Biochemist: The target is a ribosomal L7/L12-like protein from Nocardiopsaceae.

Target sequence: MVVAVAGLFDRLLGGSQGPTPLTEEAIDEARLLIAEDKPIQAIKAIREHTGMGLVEAKSVADAIAEGRPVPGAPVANLADRARELRDQDRIADAVRLVATETGMTEDEAARFIGSLD

Starting minibinder: SREEFYRSLSMLELLREFGKARRAGDVEAAKIHLRLFRFYRRRETDPDDIALYDLRIEAAEKFLRENQ

The predicted pose of the binder on its target:
């Protein structure tokens, strides 16, 4: 029973089909560690959250340390998720998703969705 | 500083902070956000992210025209 073994493969129950997507929580933890001058610990935390390889995790940590937008952050996945809902003719759901995730208005979210391929 | 704080944020966090600043009428924050969106836009290569930054730049410019 899934509920009885919910903790057995946490990463699988998180919906991952491989490396777990880089979440805001993982980015926040890494950012704090980098602010404390602990970049190796930040890389380790990123890898533990996501399962990504060392090179990829270091790239994320470097972006945080340099004040650049983080590669692979949820916004990159947002367009794919919104496009999927739009393609299913779930326009209202796509608009709600974008507005909720970004804090933009629903009119702005609709315009963003309309600009996607 | 506020700018240092915003520069430390992920893209999604930065977008959310802009939304908060706009709802609060915070013109100074919006000016900082506009500079950062332009900075990141110039360096962006992913078409989906480019579209998003362009929309955010437009929104910040509109807000500043209406609230300065």
């Amino acid at each position: 029973m899934v509920v009885a073994v919910a903790g057995l493969f946490d990463r699988l129950l998180g919906g991952s089909q491989g490396p777990t997507p880089l979440t805001e929580e993982a980015i926040d933890e890494a950012r704090l560690l980098i602010a404390e001058d602990k970049p190796i610990q930040a890389i380790k935390a990123i890898r533990e959250h996501t399962g990504m390889g060392l090179v990829e995790a270091k790239s994320v940590a470097d972006a945080i340390a340099e004040g650049r937008p983080v590669p692979g952050a949820p916004v990159a996945n947002l367009a794919d998720r919104a496009r999927e809902l739009r393609d299913q003719d779930r326009i209202a759901d796509a608009v709600r998703l974008v507005a909720t995730e970004t804090g933009m208005t629903e009119d702005e979210a609709a315009r963003f969705i309309g600009s996607l391929d | 500083s506020r700018e240092e704080f915003y520069r430390s944020l992920s893209m999604l966090e930065l977008l959310r902070e802009f939304g908060k600043a706009r709802r609060a009428g915070d013109v100074e924050a919006a000016k900082i956000h506009l500079r950062l969106f332009r900075f990141y836009r110039r360096r962006e290569t992913d078409p989906d992210d480019i579209a998003l930054y362009d929309l955010r730049i437009e929104a910040a410019e509109k807000f500043l025209r209406e609230n300065q």

Structural biologist: All the structures and outcomes here are computed predictions, not experimental measurements.

Biochemist: The first round gives the binder phenylalanine in place of Leu52 and lysine in place of Glu58. What happens?

Structural biologist: Leu52 rests against the target's Phe112, and Glu58 forms a salt bridge with its Arg111. The variant ranks far worse than the start, which remains the working design. No reliable binding pose emerges. The ring may crowd Phe112 and the lysine may repel Arg111, but their effects cannot be separated.

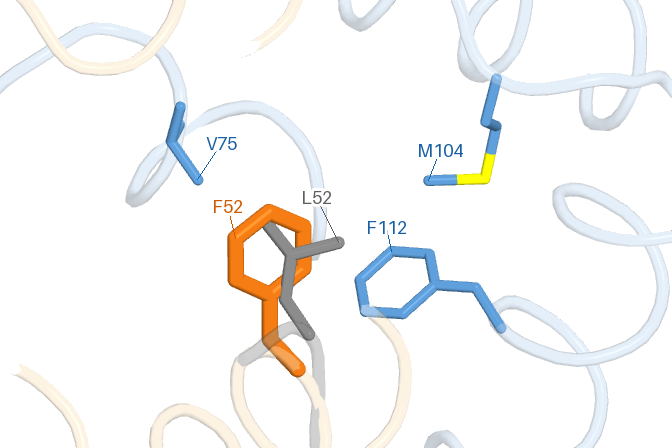
Phenylalanine (orange) in place of Leu52 (gray), overlaid on the earlier pose near target Met104 and Phe112 (blue). Throughout, dashed lines are the polar contacts of just the one model drawn; the text counts only contacts that most of the models share.

Biochemist: What about methionine in place of Leu12 and proline in place of Leu55?

Structural biologist: Leu12 touches target Val75 and Glu101, while Leu55 lies against target Arg111 and Phe112. Predicted binding is greatly reduced, and the binder's placement becomes uncertain. Proline lacks the backbone hydrogen that a helix needs, so I suspect it distorts the fourth helix, though methionine may contribute.

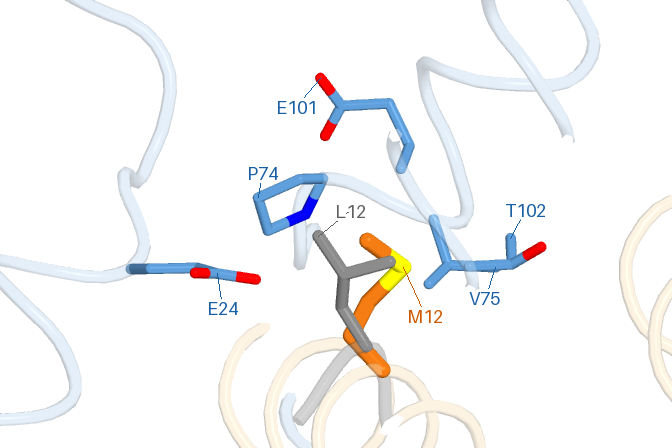
Methionine in place of Leu12, overlaid on the earlier pose near target Val75 and Glu101.

Biochemist: And alanine in place of Arg16?

Structural biologist: From the second helix, Arg16 contacts target Glu101 and Thr102, pairing with the glutamate's charge and hydrogen bonding to its backbone. The predicted effect is negative, so arginine stays. Alanine keeps only a backbone-to-backbone hydrogen bond with Thr102, and the pose shifts. Losing the long side chain's interactions is the likely cost.

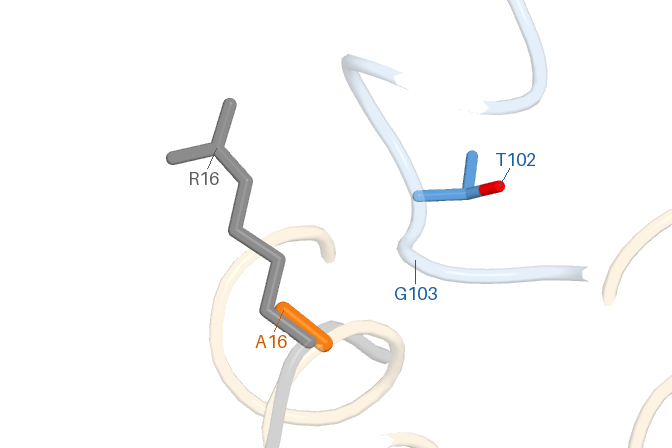
Alanine in place of Arg16, near target Thr102 and Gly103.

Biochemist: How does tyrosine in place of both Phe5 and Leu12 fare?

Structural biologist: Phe5 has no consistent target contact, and Leu12 touches target Val75 and Glu101. This variant is predicted to bind better and becomes the working design. Tyr5 also lacks a consistent contact, but Tyr12 meets target Leu78. In the shifted pose, binder Arg56 gains a hydrogen bond to the backbone of target Thr102, while some contacts disappear, including binder Arg16's salt bridge. Ring packing against Leu78 may help, but neither substitution is tested alone.

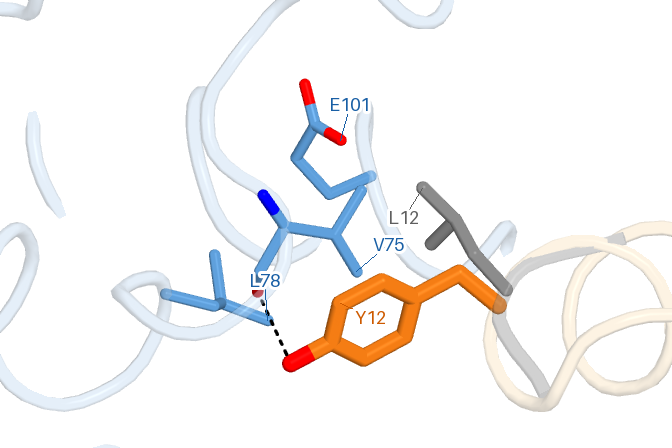
Tyrosine in place of Leu12, near target Val75, Leu78 and Glu101.

Biochemist: What does tyrosine in place of His33 do?

Structural biologist: His33, in the third helix, makes no lasting contact with the target. The design ranks far worse. Tyrosine makes none either, and although binder Arg56 loses its bond to target Thr102, the contacts do not explain so large a drop.

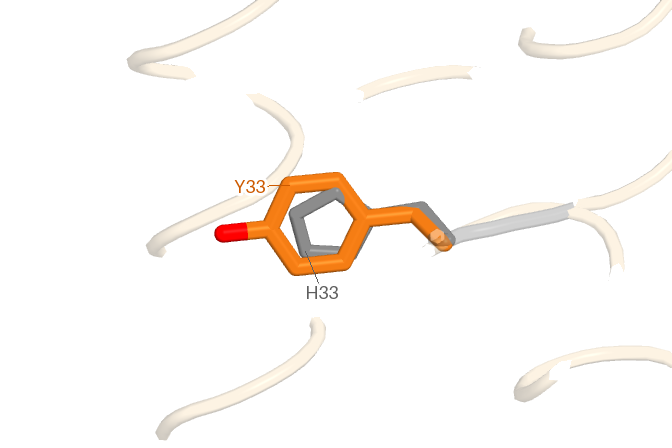
Tyrosine in place of His33, with no target residue close enough to show.

Biochemist: Suppose we have lysine in place of Leu52?

Structural biologist: That leucine sits against target Phe112. The predicted effect is strongly negative, with no dependable pose. Burying a charge beside that ring is probably costly, which suggests that the position needs a hydrophobic side chain of suitable size.

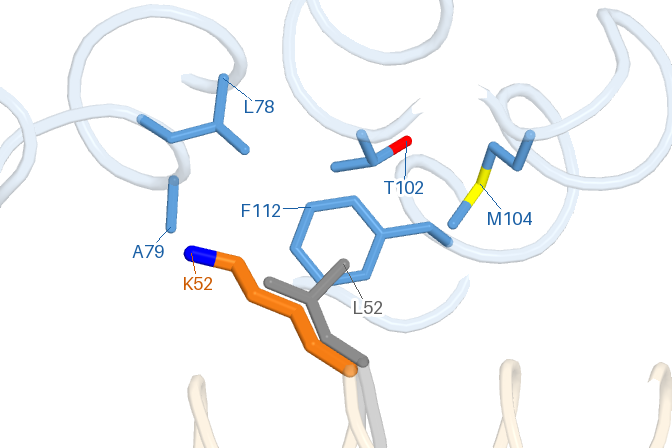
Lysine in place of Leu52, overlaid on the earlier pose near target Leu78, Met104 and Phe112.

Biochemist: What about lysine in place of Arg22, with leucine in place of Arg56?

Structural biologist: Both arginines form salt bridges with target Glu108. Arg56 also leans on target Met104 and hydrogen bonds to the backbone of Thr102 and Gly103. The variant is predicted to bind far worse and cannot be placed with confidence. Changing both partners of Glu108 may weaken that polar patch too much.

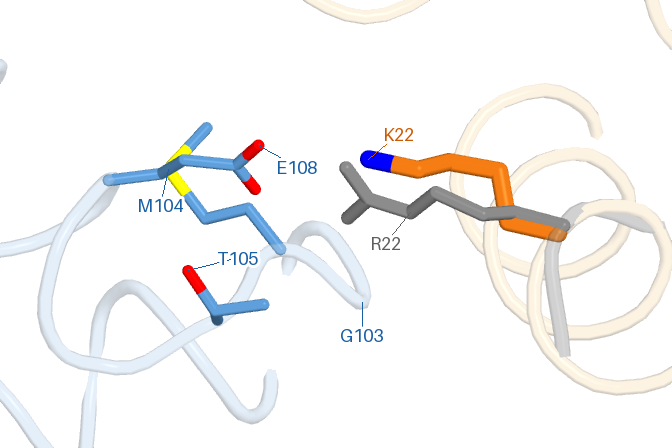
Lysine in place of Arg22, overlaid on the earlier pose near target Thr105 and Glu108.

Biochemist: And glutamine in place of Arg56, on its own?

Structural biologist: The same contacts are at stake, with target Glu108, Met104 and the nearby backbone. Predicted binding is essentially unchanged, and the working design keeps arginine. Glutamine still touches Met104 but loses the salt bridge and hydrogen bonds, so those appear dispensable here, at least while binder Arg22 is present.

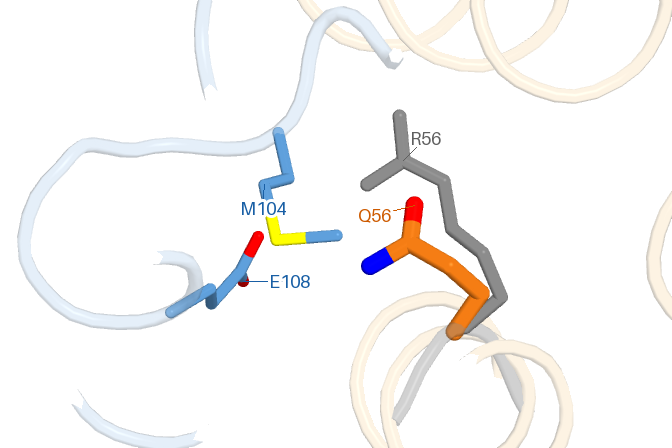
Glutamine in place of Arg56, near target Met104 and Glu108.

Biochemist: What comes of phenylalanine in place of Tyr12 and isoleucine in place of Arg16?

Structural biologist: Tyr12 contacts target Leu78, and Arg16 engages target Glu101 and Thr102. The pair ranks far worse, leaving no trustworthy pose. Losing arginine is a plausible cause, given the earlier alanine result, but the missing tyrosine hydroxyl could matter too.

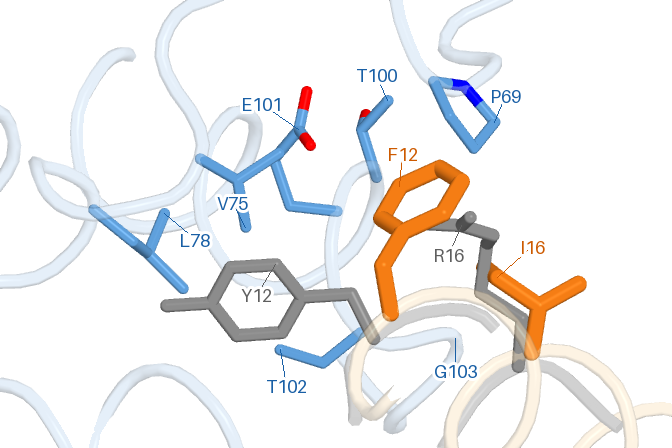
Phenylalanine in place of Tyr12 and isoleucine in place of Arg16, overlaid on the earlier pose near target Leu78, Glu101 and Thr102.

Biochemist: How about phenylalanine in place of Asp48?

Structural biologist: Asp48, in the fourth helix, touches target Ala79 and pairs with Arg83, despite the target's negative Asp80 nearby. Predicted binding is sharply reduced. The ring reaches target Leu78, Ala79, Phe112 and Leu116, yet this extra hydrophobic contact apparently cannot make up for the salt bridge.

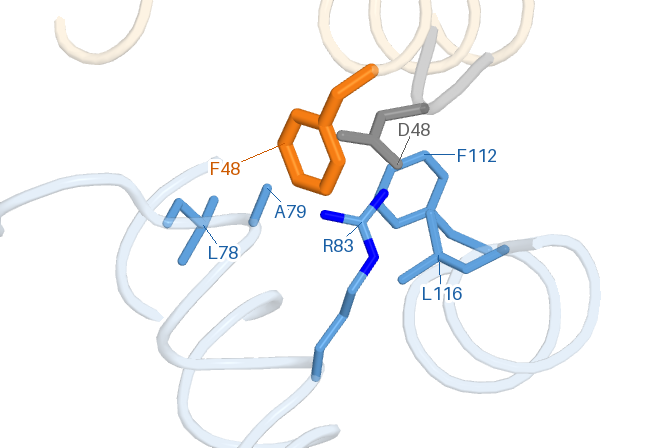
Phenylalanine in place of Asp48, near target Ala79, Arg83, Phe112 and Leu116.

Biochemist: What happens with arginine in place of Glu58?

Structural biologist: Glu58 pairs with target Arg111. This design is predicted to bind much worse. Arg58 finds no stable partner, and binder Leu55 also loses touch with Arg111. Reversing the charge probably turns attraction into repulsion, as lysine may do in the first round.

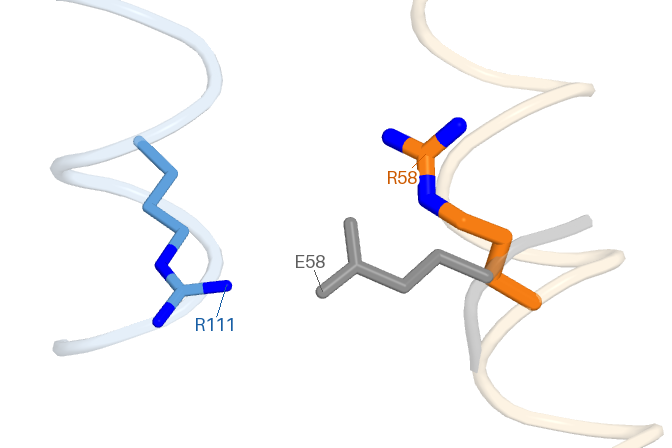
Arginine in place of Glu58, near target Arg111.

Biochemist: And aspartate in place of Tyr12, with alanine in place of Arg56?

Structural biologist: Tyr12 lies against target Leu78, while Arg56 contacts target Met104, Glu108 and the neighboring backbone. The predicted effect is large and negative, and no clear pose results. Aspartate is a poor partner for leucine, and alanine may be too short for the Met104 contact that glutamine preserves. Either could be responsible.

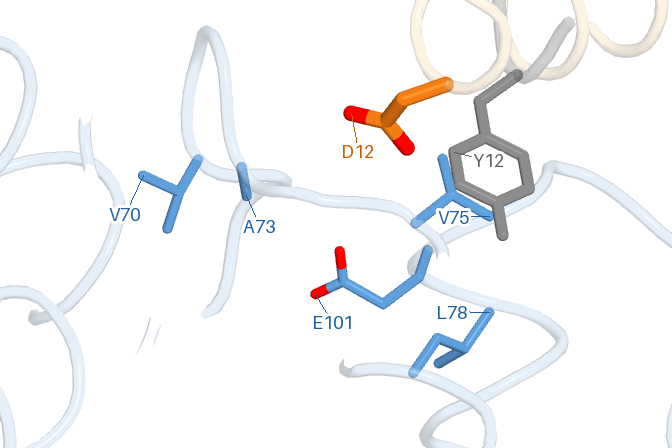
Aspartate in place of Tyr12, near target Val75, Leu78 and Glu101.

Biochemist: What if aspartate in place of Tyr12 comes with valine in place of Ala59?

Structural biologist: Tyr12 again starts against target Leu78, and Ala59 only grazes target Glu108. This combination ranks far worse, with its placement unresolved. Aspartate is the shared suspect in these two rounds, although valine, which is bulkier and less suited to helices than alanine, is not cleared.

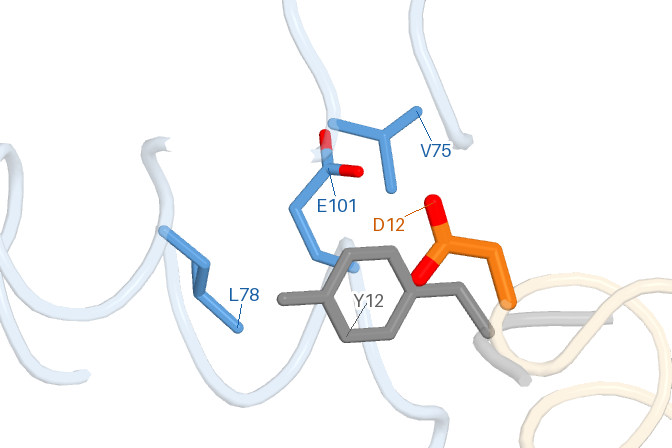
Aspartate in place of Tyr12, overlaid on the earlier pose near target Val75, Leu78 and Glu101.

Biochemist: How does phenylalanine in place of Arg22 do?

Structural biologist: Arg22 reaches from the second helix to pair with target Glu108. Predicted binding is greatly reduced, without a convincing pose. A neutral ring cannot supply that charge pairing, which seems to matter more from binder position 22 than from 56.

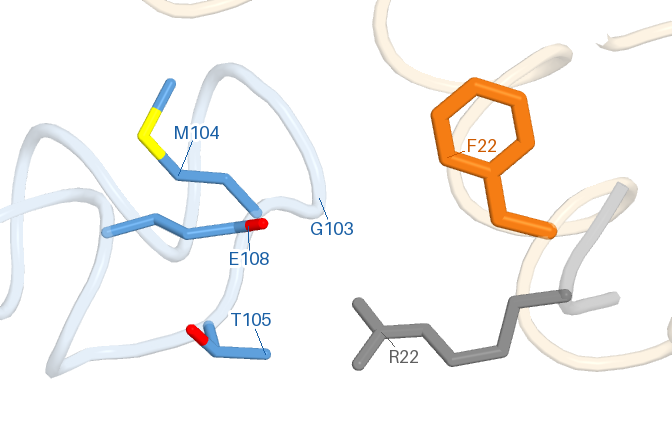
Phenylalanine in place of Arg22, near target Met104, Thr105 and Glu108.

Biochemist: What about leucine in place of Ala51?

Structural biologist: Ala51, in the fourth helix, touches target Phe112. Predicted binding is improved, and Leu51 joins the working design. It keeps the Phe112 contact and extends to target Ser115, so the larger hydrophobic side chain probably fills space that alanine leaves open.

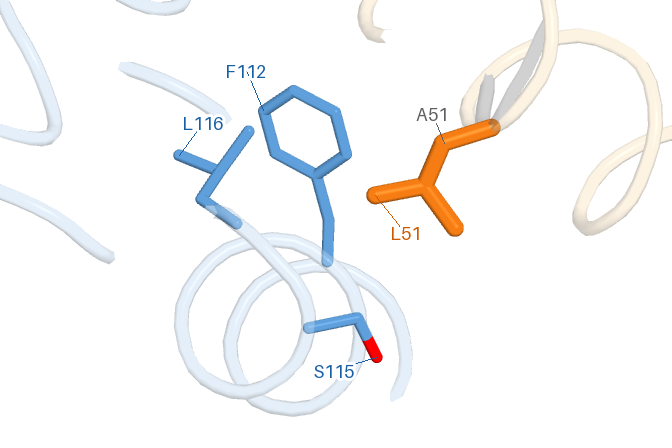
Leucine in place of Ala51, near target Phe112, Ser115 and Leu116.

Biochemist: And leucine in place of Tyr12, with phenylalanine in place of Leu15?

Structural biologist: Tyr12 rests on target Leu78, and Leu15 on target Thr102. The variant ranks better, so both substitutions are carried forward. The pose shifts, with Phe15 against Thr102 and the restored Leu12 only brushing target Leu78, Glu101 and Thr102. Binder Arg56 loses its hydrogen bond to Thr102. The broader ring may cover that threonine better, but the contacts do not settle which substitution helps.

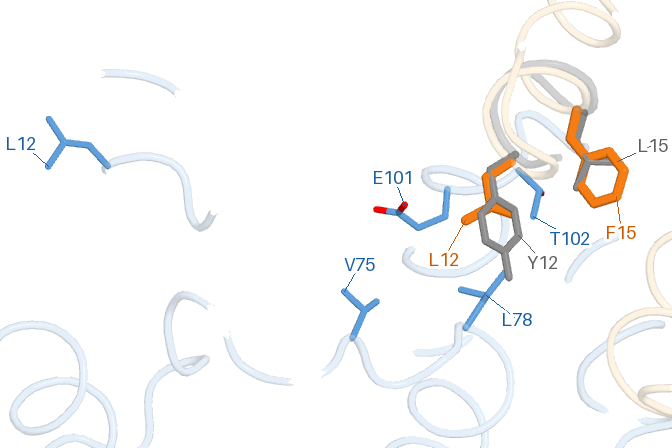
Leucine in place of Tyr12 and phenylalanine in place of Leu15, near target Leu78, Glu101 and Thr102.

Biochemist: What follows from glutamate in place of Gly19 and tryptophan in place of Asp48?

Structural biologist: Gly19 just skims target Gly103, while Asp48 contacts target Ala79 and Arg83. The predicted effect is strongly negative. In a shifted pose, Glu19 meets Gly103, Trp48 spreads over target Ala79, Phe112, Leu116 and Asp117, and binder Leu51 loses target Ser115. Trading the Arg83 salt bridge for a ring again looks costly, though the glutamate may share the blame.

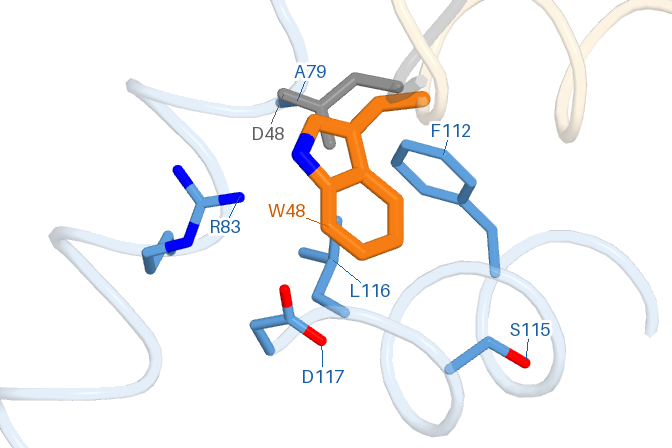
Tryptophan in place of Asp48, near target Ala79, Arg83, Phe112 and Leu116.

Biochemist: How about tyrosine in place of Arg16 and methionine in place of Arg22?

Structural biologist: In the working design, Arg16 touches target Thr102 and again pairs with Glu101, while Arg22 pairs with target Glu108. The variant is predicted to bind far worse. The pose moves, Tyr16 keeps the backbone bond to Thr102 and touches target Gly103, and Met22 has no persistent contact. Losing both charge pairs is the likely reason.

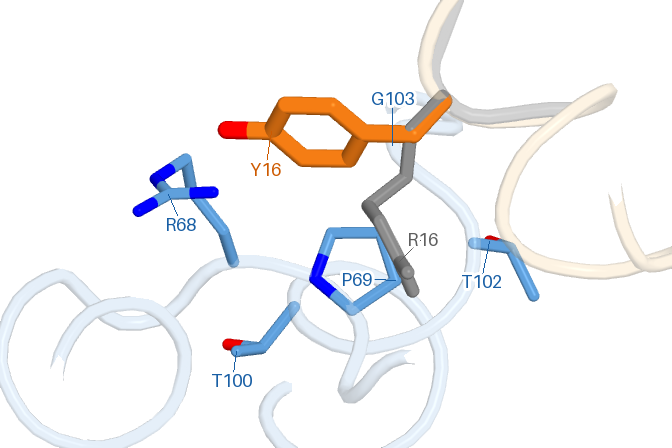
Tyrosine in place of Arg16, near target Thr100, Thr102 and Gly103.

Biochemist: Which design is best overall?

Structural biologist: The one with tyrosine in place of Phe5, phenylalanine in place of Leu15 and leucine in place of Ala51. It ranks far better than the start, and its interface is predicted with confidence.

Final sequence: SREEYYRSLSMLELFREFGKARRAGDVEAAKIHLRLFRFYRRRETDPDDILLYDLRIEAAEKFLRENQ

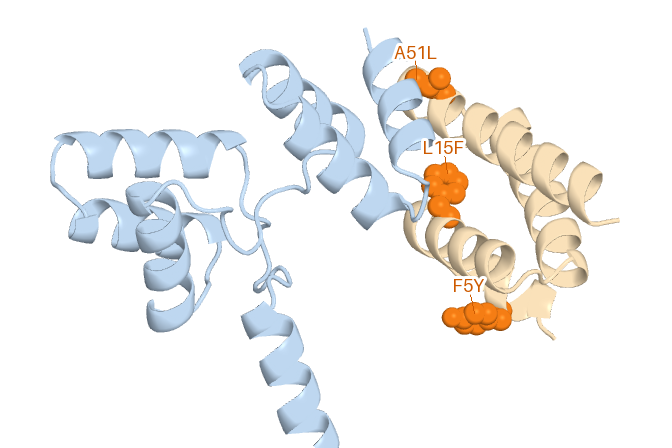
The final complex, with the target pale blue, the binder pale orange and side chains that differ from the start as orange spheres.

Biochemist: So what does this target want from a binder?

Structural biologist: The predictions favor hydrophobic packing around target Phe112, supplied by binder leucines 51, 52 and 55. Leu51 is the only gain traced to a single substitution. Binder Phe15 sits against target Thr102, but like Tyr5, it earns its place as part of a pair.

They also favor complementary charges around that patch: binder Arg16 with target Glu101, Arg22 with target Glu108, Asp48 with target Arg83, and Glu58 with target Arg111. Binder position 56 accepts arginine or glutamine, both of which reach target Met104.

On the binder, the predictions argue against a charge at 52, a positive residue at 58, aromatic rings at 48 and removing the arginines at 16 or 22. Proline at 55 and aspartate at 12 are suspect, though seen only alongside other substitutions. His33 is worth keeping too, since even a position without steady target contact can matter to predicted binding.